Interviewer: This site mixes nonpolar helical faces with loops rich in histidine, arginine and serine. How does a binder cover the greasy parts while giving the polar groups partners? The target is an ATP-cone domain-containing protein from unclassified Candidatus Saccharibacteria.

Target sequence: MTKTVVKRAGHSEDFDERKLYASVYASLIALRHTDQEAELVADKVVTYVKKWLEKKHEVTSRDLLHKAANVLISYNEDAAYLYQHHRSIS

Starting minibinder: SLKEEKKKELREKGEKVKELLKKYKEEKSEETLQEIKKEFKEVADLYKEIAGPEGKEIVEAAVSVLKNLDVLVDEGLGYIEPLIDIIERKI

Co-folded model of the target and the binder:
């Protein structure tokens, strides 16, 4: 199932659940959760986001970020904050 | 009190780190990077003193970010400001 993510500059790309999984996983690892905990929570977040996407054709990257952060809050509020506010310096 | 003085010092150093992050984004000098590492470590050390055992998770996260700056600088720096925000909310 292919879903489109619209970026801030108007570009689009396909939704990539592996990128979402990795970003959530990294936020939990940054907080020193075990690999097993990070894997479980990242899988749950991806599952809920995919269900939320079932009735949508496309979403903005901001909507995707906020939805994923909102799911993640129920597991770890600090991880959700890191996930939502992490910005690579590039 | 001494605890309130340490909280004030932590907030001041947190502001300094945020200023250095802005400078690094614009100039990306090794000197600025080392200043960020030093000042952020001091924020973590102050938090450890203020929070004691209750702050262990966040202190360990800060130390891990500092270690990872040797490998993935831009990625690691991206966690510093939100970690400071979390610390400031908890003190």
């Amino acid at each position: 199932m292919t879903k489109t993510v619209v970026k801030r500059a108007g570009h689009s790309e396909d939704f990539d659940e592996r990128k979402l999984y990795a970003s959530v996983y990294a936020s939990l690892i940054a907080l020193r959760h075990t690999d097993q905990e990070a894997e479980l929570v990242a899988d749950k977040v991806v599952t809920y986001v995919k269900k939320w996407l079932e009735k949508k054709h496309e979403v903005t990257s901001r909507d995707l970020l906020h939805k994923a952060a909102n799911v993640l809050i129920s597991y770890n509020e600090d991880a959700a904050y890191l996930y939502q506010h992490h910005r690579s310096i590039s | 009190s001494l605890k309130e003085e340490k909280k004030k010092e932590l907030r001041e150093k947190g502001e300094k780190v945020k200023e250095l992050l802005k400078k690094y984004k614009e100039e990306k000098s090794e000197e600025t990077l080392q200043e960020i590492k030093k000042e952020f470590k001091e924020v973590a050390d102050l938090y450890k003193e203020i929070a004691g055992p209750e702050g262990k998770e966040i202190v360990e996260a800060a130390v891990s970010v500092l270690k990872n700056l040797d490998v993935l600088v831009d990625e690691g720096l991206g966690y510093i400001e939100p970690l400071i925000d979390i610390i400031e909310r908890k003190i």

Designer: It mainly uses its third and fourth helices, while its first helix reaches the target's tail at Ile89. All structures and binding effects here are computed estimates that experiments would have to confirm.

Interviewer: What happens with E60R, E75I and I86S together?

Designer: That mutant is far inferior by the score. In the parent sequence, binder Glu60 grazes target Arg32, Glu75 makes a backbone hydrogen bond to target His86, and Ile86 rests against target Asp78, Tyr81 and Leu82. The mutant has no reliable placement. Serine plausibly leaves that patch uncovered, but no single mutation can be blamed.

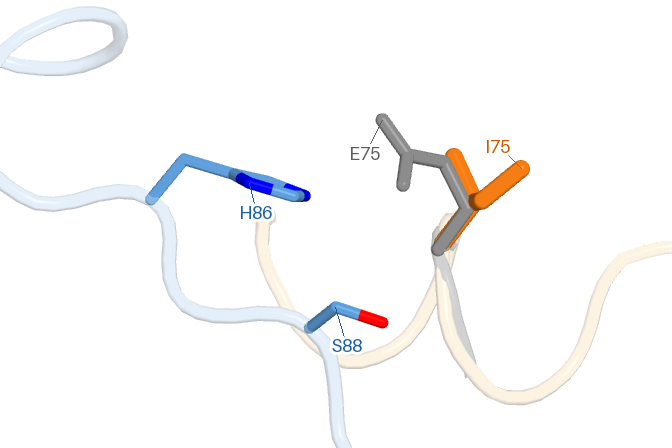
E75I laid onto the earlier design's pose near target His86 and Ser88, with the old side chain gray, the new one orange and target residues blue. The close-ups each come from a single predicted structure, whose polar contacts are dashed; the text counts only contacts that most of the models share.

Interviewer: And E57G, in the third helix?

Designer: By the score it is inferior. Binder Glu57 hydrogen-bonds to target His33, whereas glycine only brushes target Leu31 and Arg32. Backbone bonds from binder Asp74 to target Ile89 and binder Glu75 to target His86 also go. The polar side chain seems to help position the binder.

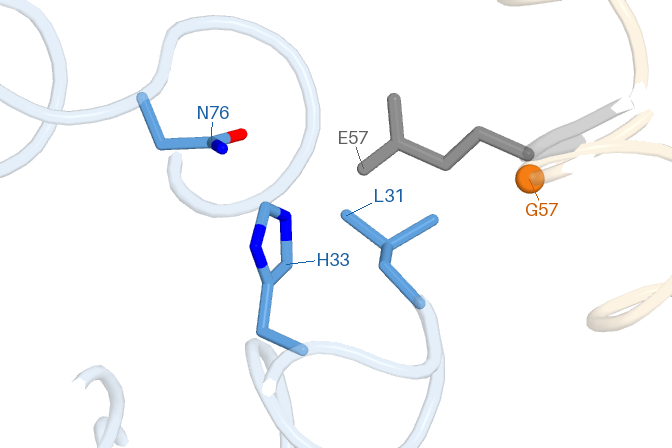
E57G with target Leu31, His33 and Asn76.

Interviewer: How does I86M fare?

Designer: It scores as far inferior. The fourth-helix isoleucine covers target Asp78, Tyr81 and Leu82, and with methionine no dependable binding arrangement emerges. Both are hydrophobic, so I infer that this patch needs isoleucine's compact, branched shape.

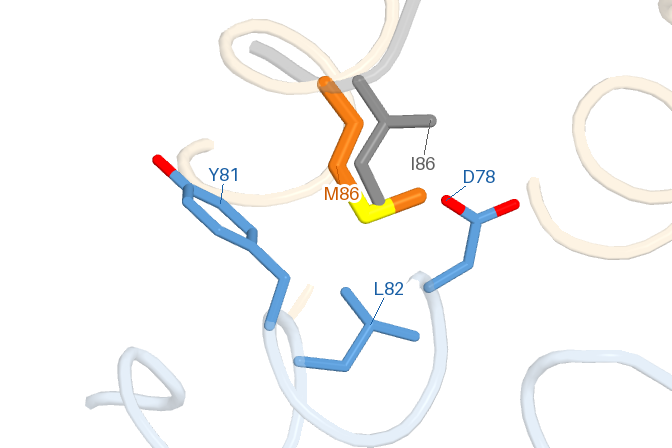
I86M with target Asp78, Tyr81 and Leu82.

Interviewer: What about Y24M, in the first helix?

Designer: The score makes it inferior. Binder Tyr24 leans on target Ile89, while methionine finds no lasting contact. Binder Ser64 also leaves target Arg32, and binder Asp74 loses its backbone bond to Ile89. A broad ring probably supports the target's tail better than a flexible chain.

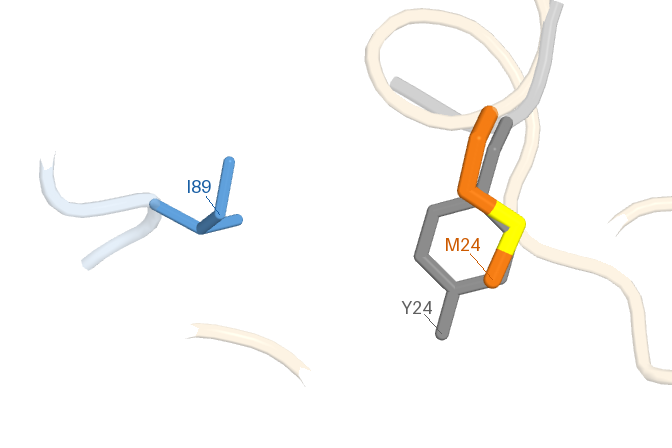
Y24M with target Ile89.

Interviewer: Suppose A61E, G78H and K90Y come together.

Designer: The result is far inferior by the score, with no trustworthy pose. In the parent sequence, binder Ala61 sits against target Leu31, Gly78 skims target His85, His86, Arg87 and Ile89, and Lys90 forms a salt bridge with target Asp78. Charge beside a leucine, crowding at the glycine or the loss of that bridge could each be responsible.

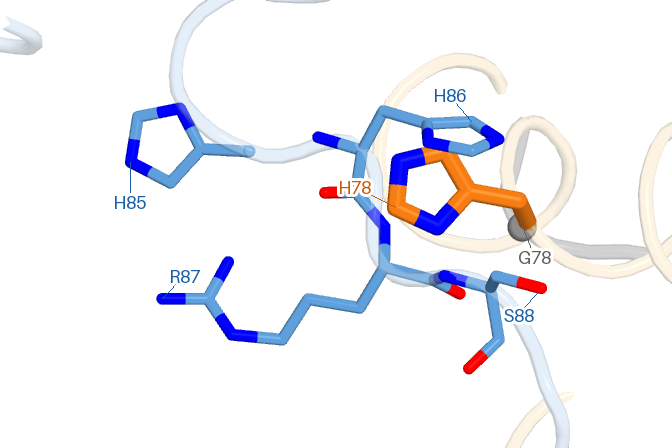
G78H laid onto the earlier design's pose, with target His85, His86, Arg87 and Ser88.

Interviewer: What does K28R do?

Designer: It scores about level with the parent sequence and is not kept. This binder loop lysine lightly touches target Ile89 and Ser90, and arginine grazes only Ile89. Binder Ser64 loses its contact with target Arg32, at no evident cost. Either positive side chain seems acceptable at this edge.

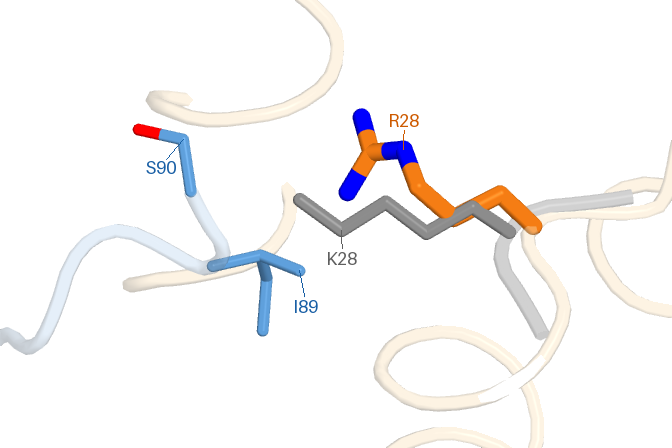
K28R with target Ile89 and Ser90.

Interviewer: And Y24N?

Designer: Far inferior, by the score. Binder Tyr24 lies against target Ile89, but with asparagine the complex cannot be placed with confidence. Methionine at least offers some nonpolar surface, which may explain why a short polar amide fares worse still.

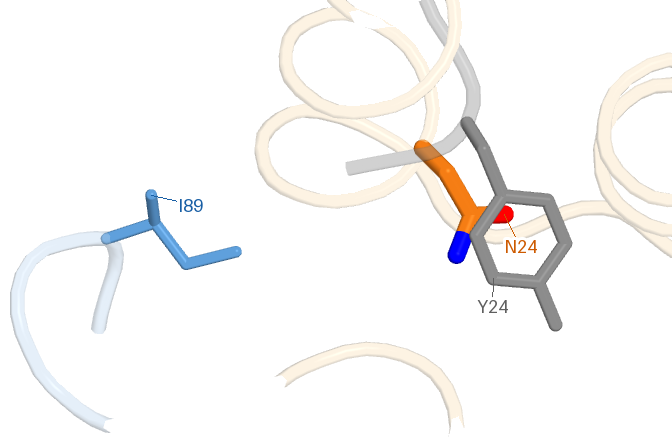
Y24N with target Ile89.

Interviewer: How about E57Q?

Designer: This mutant is superior by the score and becomes the parent sequence. Like the glutamate, binder Gln57 hydrogen-bonds to target His33, and it adds a bond to the backbone of target Leu31. An amide can donate hydrogen bonds as well as accept them, which likely suits this spot. The gain comes despite losing the backbone bond between binder Asp74 and target Ile89.

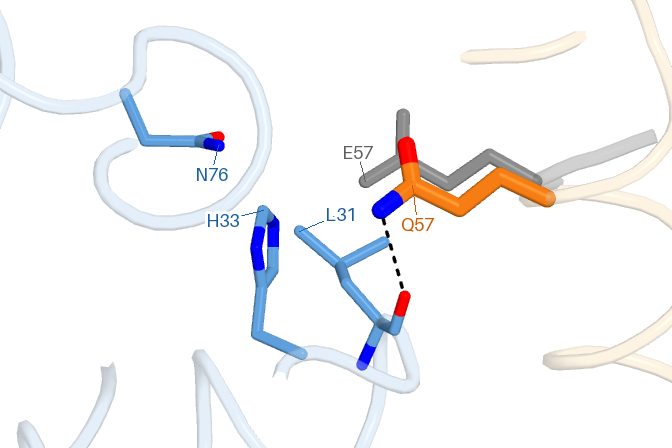
E57Q with target Leu31, His33 and Asn76.

Interviewer: What comes of E75D, L83F and I86A?

Designer: Together they are far inferior by the score. In the parent sequence, binder Glu75 has its backbone bond to target His86, Leu83 meets target Leu82, and Ile86 covers target Asp78, Tyr81 and Leu82. No credible pose remains. Alanine may be too small and phenylalanine too bulky around Leu82, but their effects cannot be separated from each other or from the aspartate's.

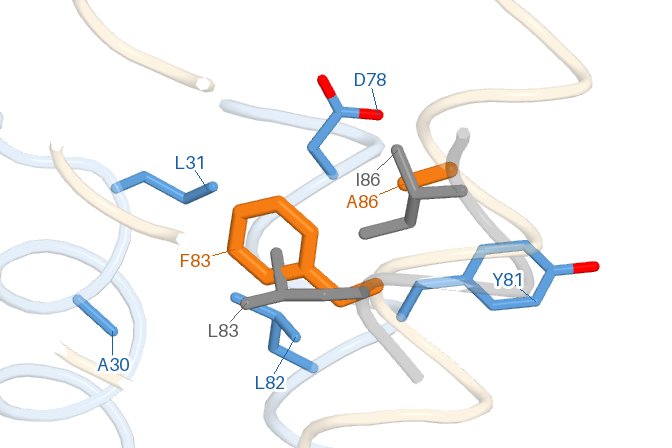
I86A and L83F with target Ala30, Leu31, Asp78, Tyr81 and Leu82.

Interviewer: And the binder mutation R89I?

Designer: The score rates it far inferior. Here binder Arg89 only brushes target Asp78 and Tyr81, and isoleucine holds no steady contact. Binder Tyr24 also loses target Ile89, and binder Glu75 its bond to target His86. Positive charge near Asp78 may help, though such light contacts hardly explain so large a drop.

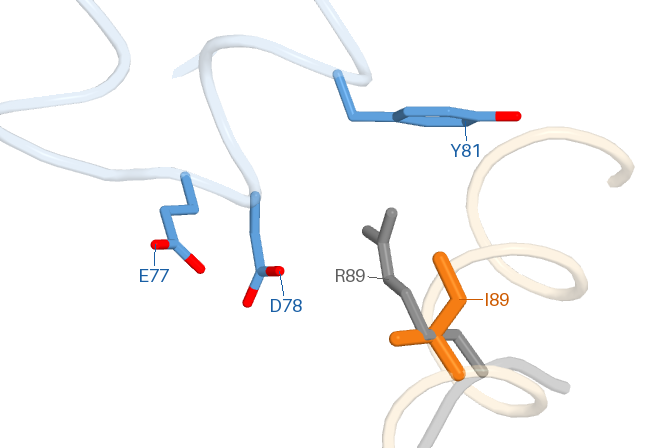
R89I with target Glu77, Asp78 and Tyr81.

Interviewer: Where does E75Y land?

Designer: It comes out superior by the score, so it joins Gln57 in the parent sequence. Binder Tyr75 keeps the backbone bond to target His86 and now also lies against that residue. Next door, binder Asp74 gains contact with target Ile89 and backbone bonds to it and to target Ser88. My inference is that the ring settles against the histidine and steadies the adjoining tail.

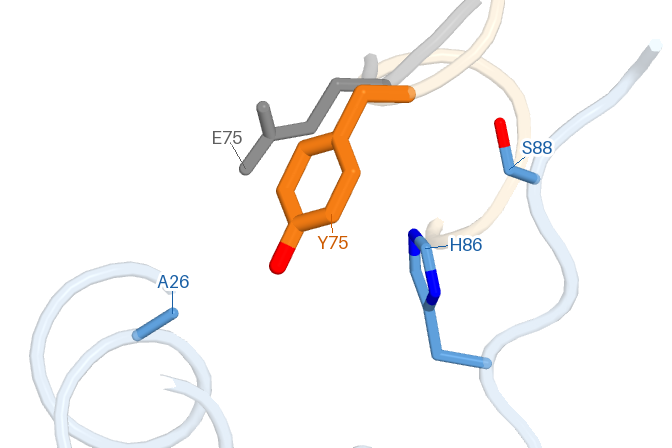
E75Y with target Ala26, His86 and Ser88.

Interviewer: What about S64N?

Designer: The score is essentially unchanged, and the parent sequence stays. Serine and asparagine at this third-helix position both touch target Arg32 and hydrogen-bond to it. Each offers an oxygen that can accept a bond, so they appear interchangeable.

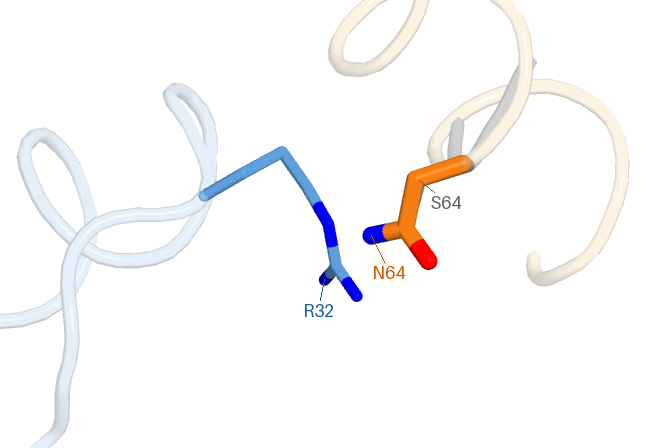
S64N with target Arg32.

Interviewer: And L77D, in the fourth helix?

Designer: By the score, that mutant is far inferior. Binder Leu77 nestles against target Ile89. Aspartate still touches it and even bonds to its backbone, but binder Asp74 loses its backbone bonds to target Ser88 and Ile89, and binder Ser64 no longer rests on target Arg32. The new bond apparently cannot repay those losses and the cost of a charge beside a hydrophobic side chain.

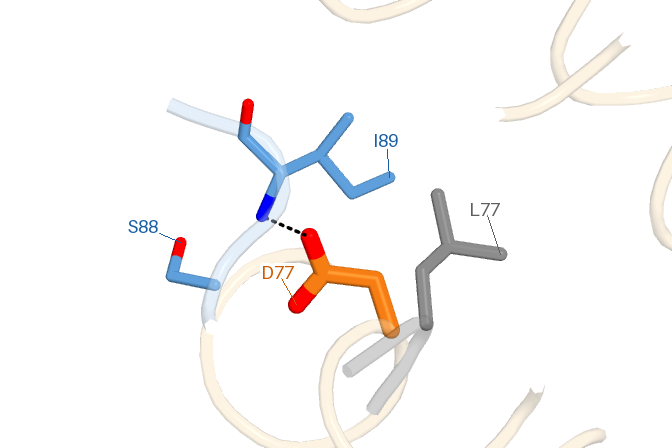
L77D with target Ser88 and Ile89.

Interviewer: How does K28R behave in the current parent sequence?

Designer: It roughly ties on the score and is not adopted. Binder Lys28 now rests on target Ser90, while arginine just skims Ile89 and Ser90. Binder Asp74 picks up contact with Ser90, perhaps making an even trade.

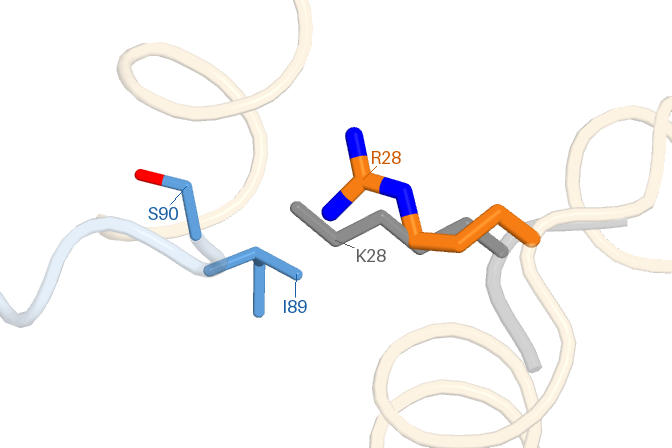
K28R with target Ile89 and Ser90.

Interviewer: What does P53A give?

Designer: A far inferior mutant, by the score. Neither proline nor alanine at this third-helix position keeps a contact with the target, so the contacts do not explain the result.

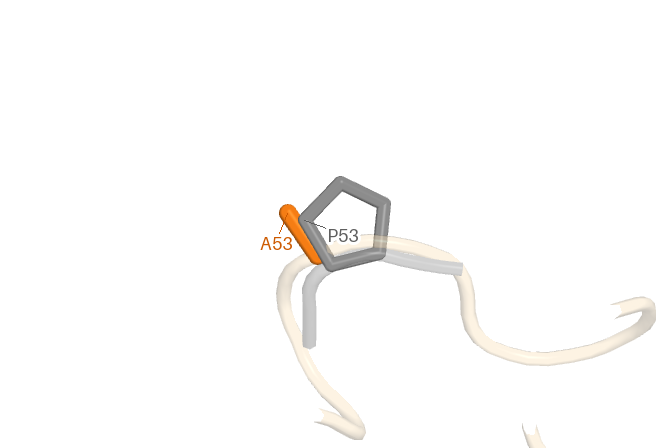
P53A, with no target residue close enough to be drawn.

Interviewer: And K28R, S64N and L72Q combined?

Designer: The combination is superior by the score, and all of it carries into the parent sequence. Binder Arg28 only grazes the target's tail, Asn64 meets target Arg32 as serine does, and loop position 72 has no steady target contact as leucine or glutamine. The contacts leave the gain unexplained. K28R and S64N are each neutral alone, but L72Q never appears by itself, so I cannot credit it.

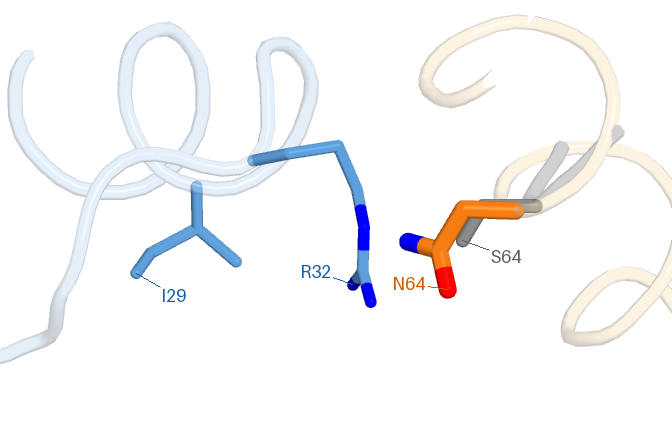
S64N with target Ile29 and Arg32.

Interviewer: What happens with D85M?

Designer: It proves far inferior by the score. Binder Asp85, in the fourth helix, touches target Tyr81 and hydrogen-bonds to it, while methionine keeps only the touch. Target Ile89 also loses its contacts with binder Tyr24 and Lys25 and its backbone bond to binder Asp74. The bond to the tyrosine may help align the whole interface.

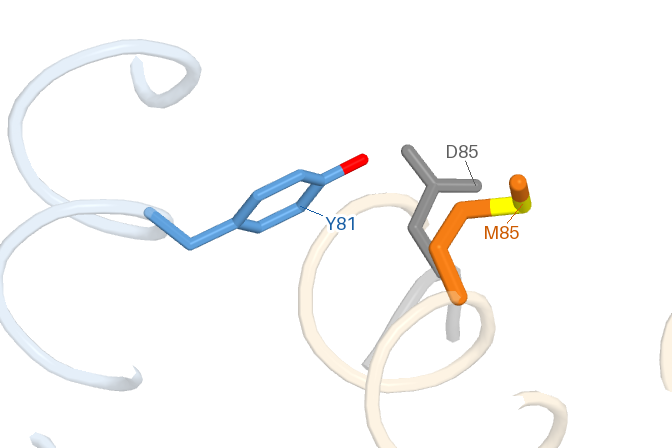
D85M with target Tyr81.

Interviewer: And P53A in this parent sequence?

Designer: Here the score is about the same, and proline stays. Again neither residue has a lasting target contact. The earlier penalty may depend on the surrounding sequence or reflect variability in the prediction.

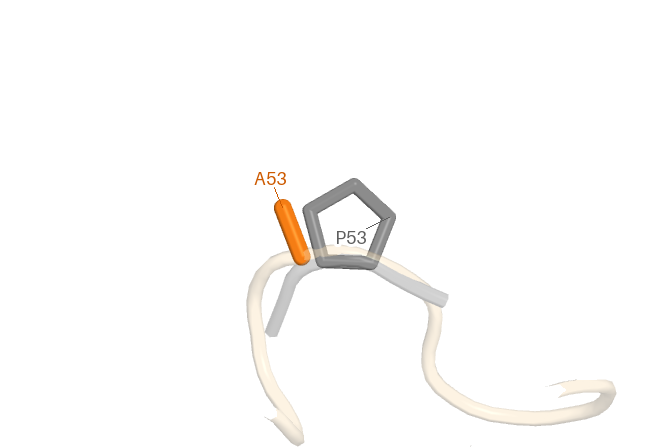
P53A, with no target residue near enough to be shown.

Interviewer: Which design is best overall?

Designer: The one carrying K28R, E57Q, S64N, L72Q and E75Y. It is far superior to the start by the score, and its interface is predicted with confidence.

Final sequence: SLKEEKKKELREKGEKVKELLKKYKEERSEETLQEIKKEFKEVADLYKEIAGPEGKQIVEAAVNVLKNLDVQVDYGLGYIEPLIDIIERKI

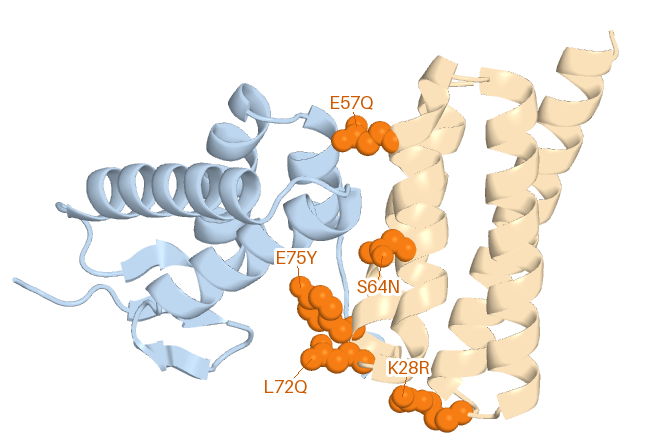
The whole final complex, with the target pale blue, the binder pale orange and the side chains that differ from the start as orange spheres.

Interviewer: So what does this target want from a binder?

Designer: The predictions favor a shaped nonpolar center with polar partners around it. Binder Tyr79, Pro82, Leu83 and Ile86 surround target Leu82, and Ala61 meets target Leu31, though only Ile86 among these is changed on its own. At the tail, they favor aromatic Tyr24 and hydrophobic Leu77 against target Ile89, the Asp74 backbone bonded alongside, and Tyr75 against target His86 and Ala26.

Among the polar positions, they favor an amide at binder 57 for target His33 and the Leu31 backbone, serine or asparagine at 64 for target Arg32, and an acceptor at 85 for target Tyr81. Binder Lys90 keeps its salt bridge to target Asp78, and Arg89 is worth retaining. They disfavor methionine at binder 24, 85 or 86, asparagine at 24, glycine at 57, isoleucine at 89, and a negative charge at 77, even one that adds a hydrogen bond.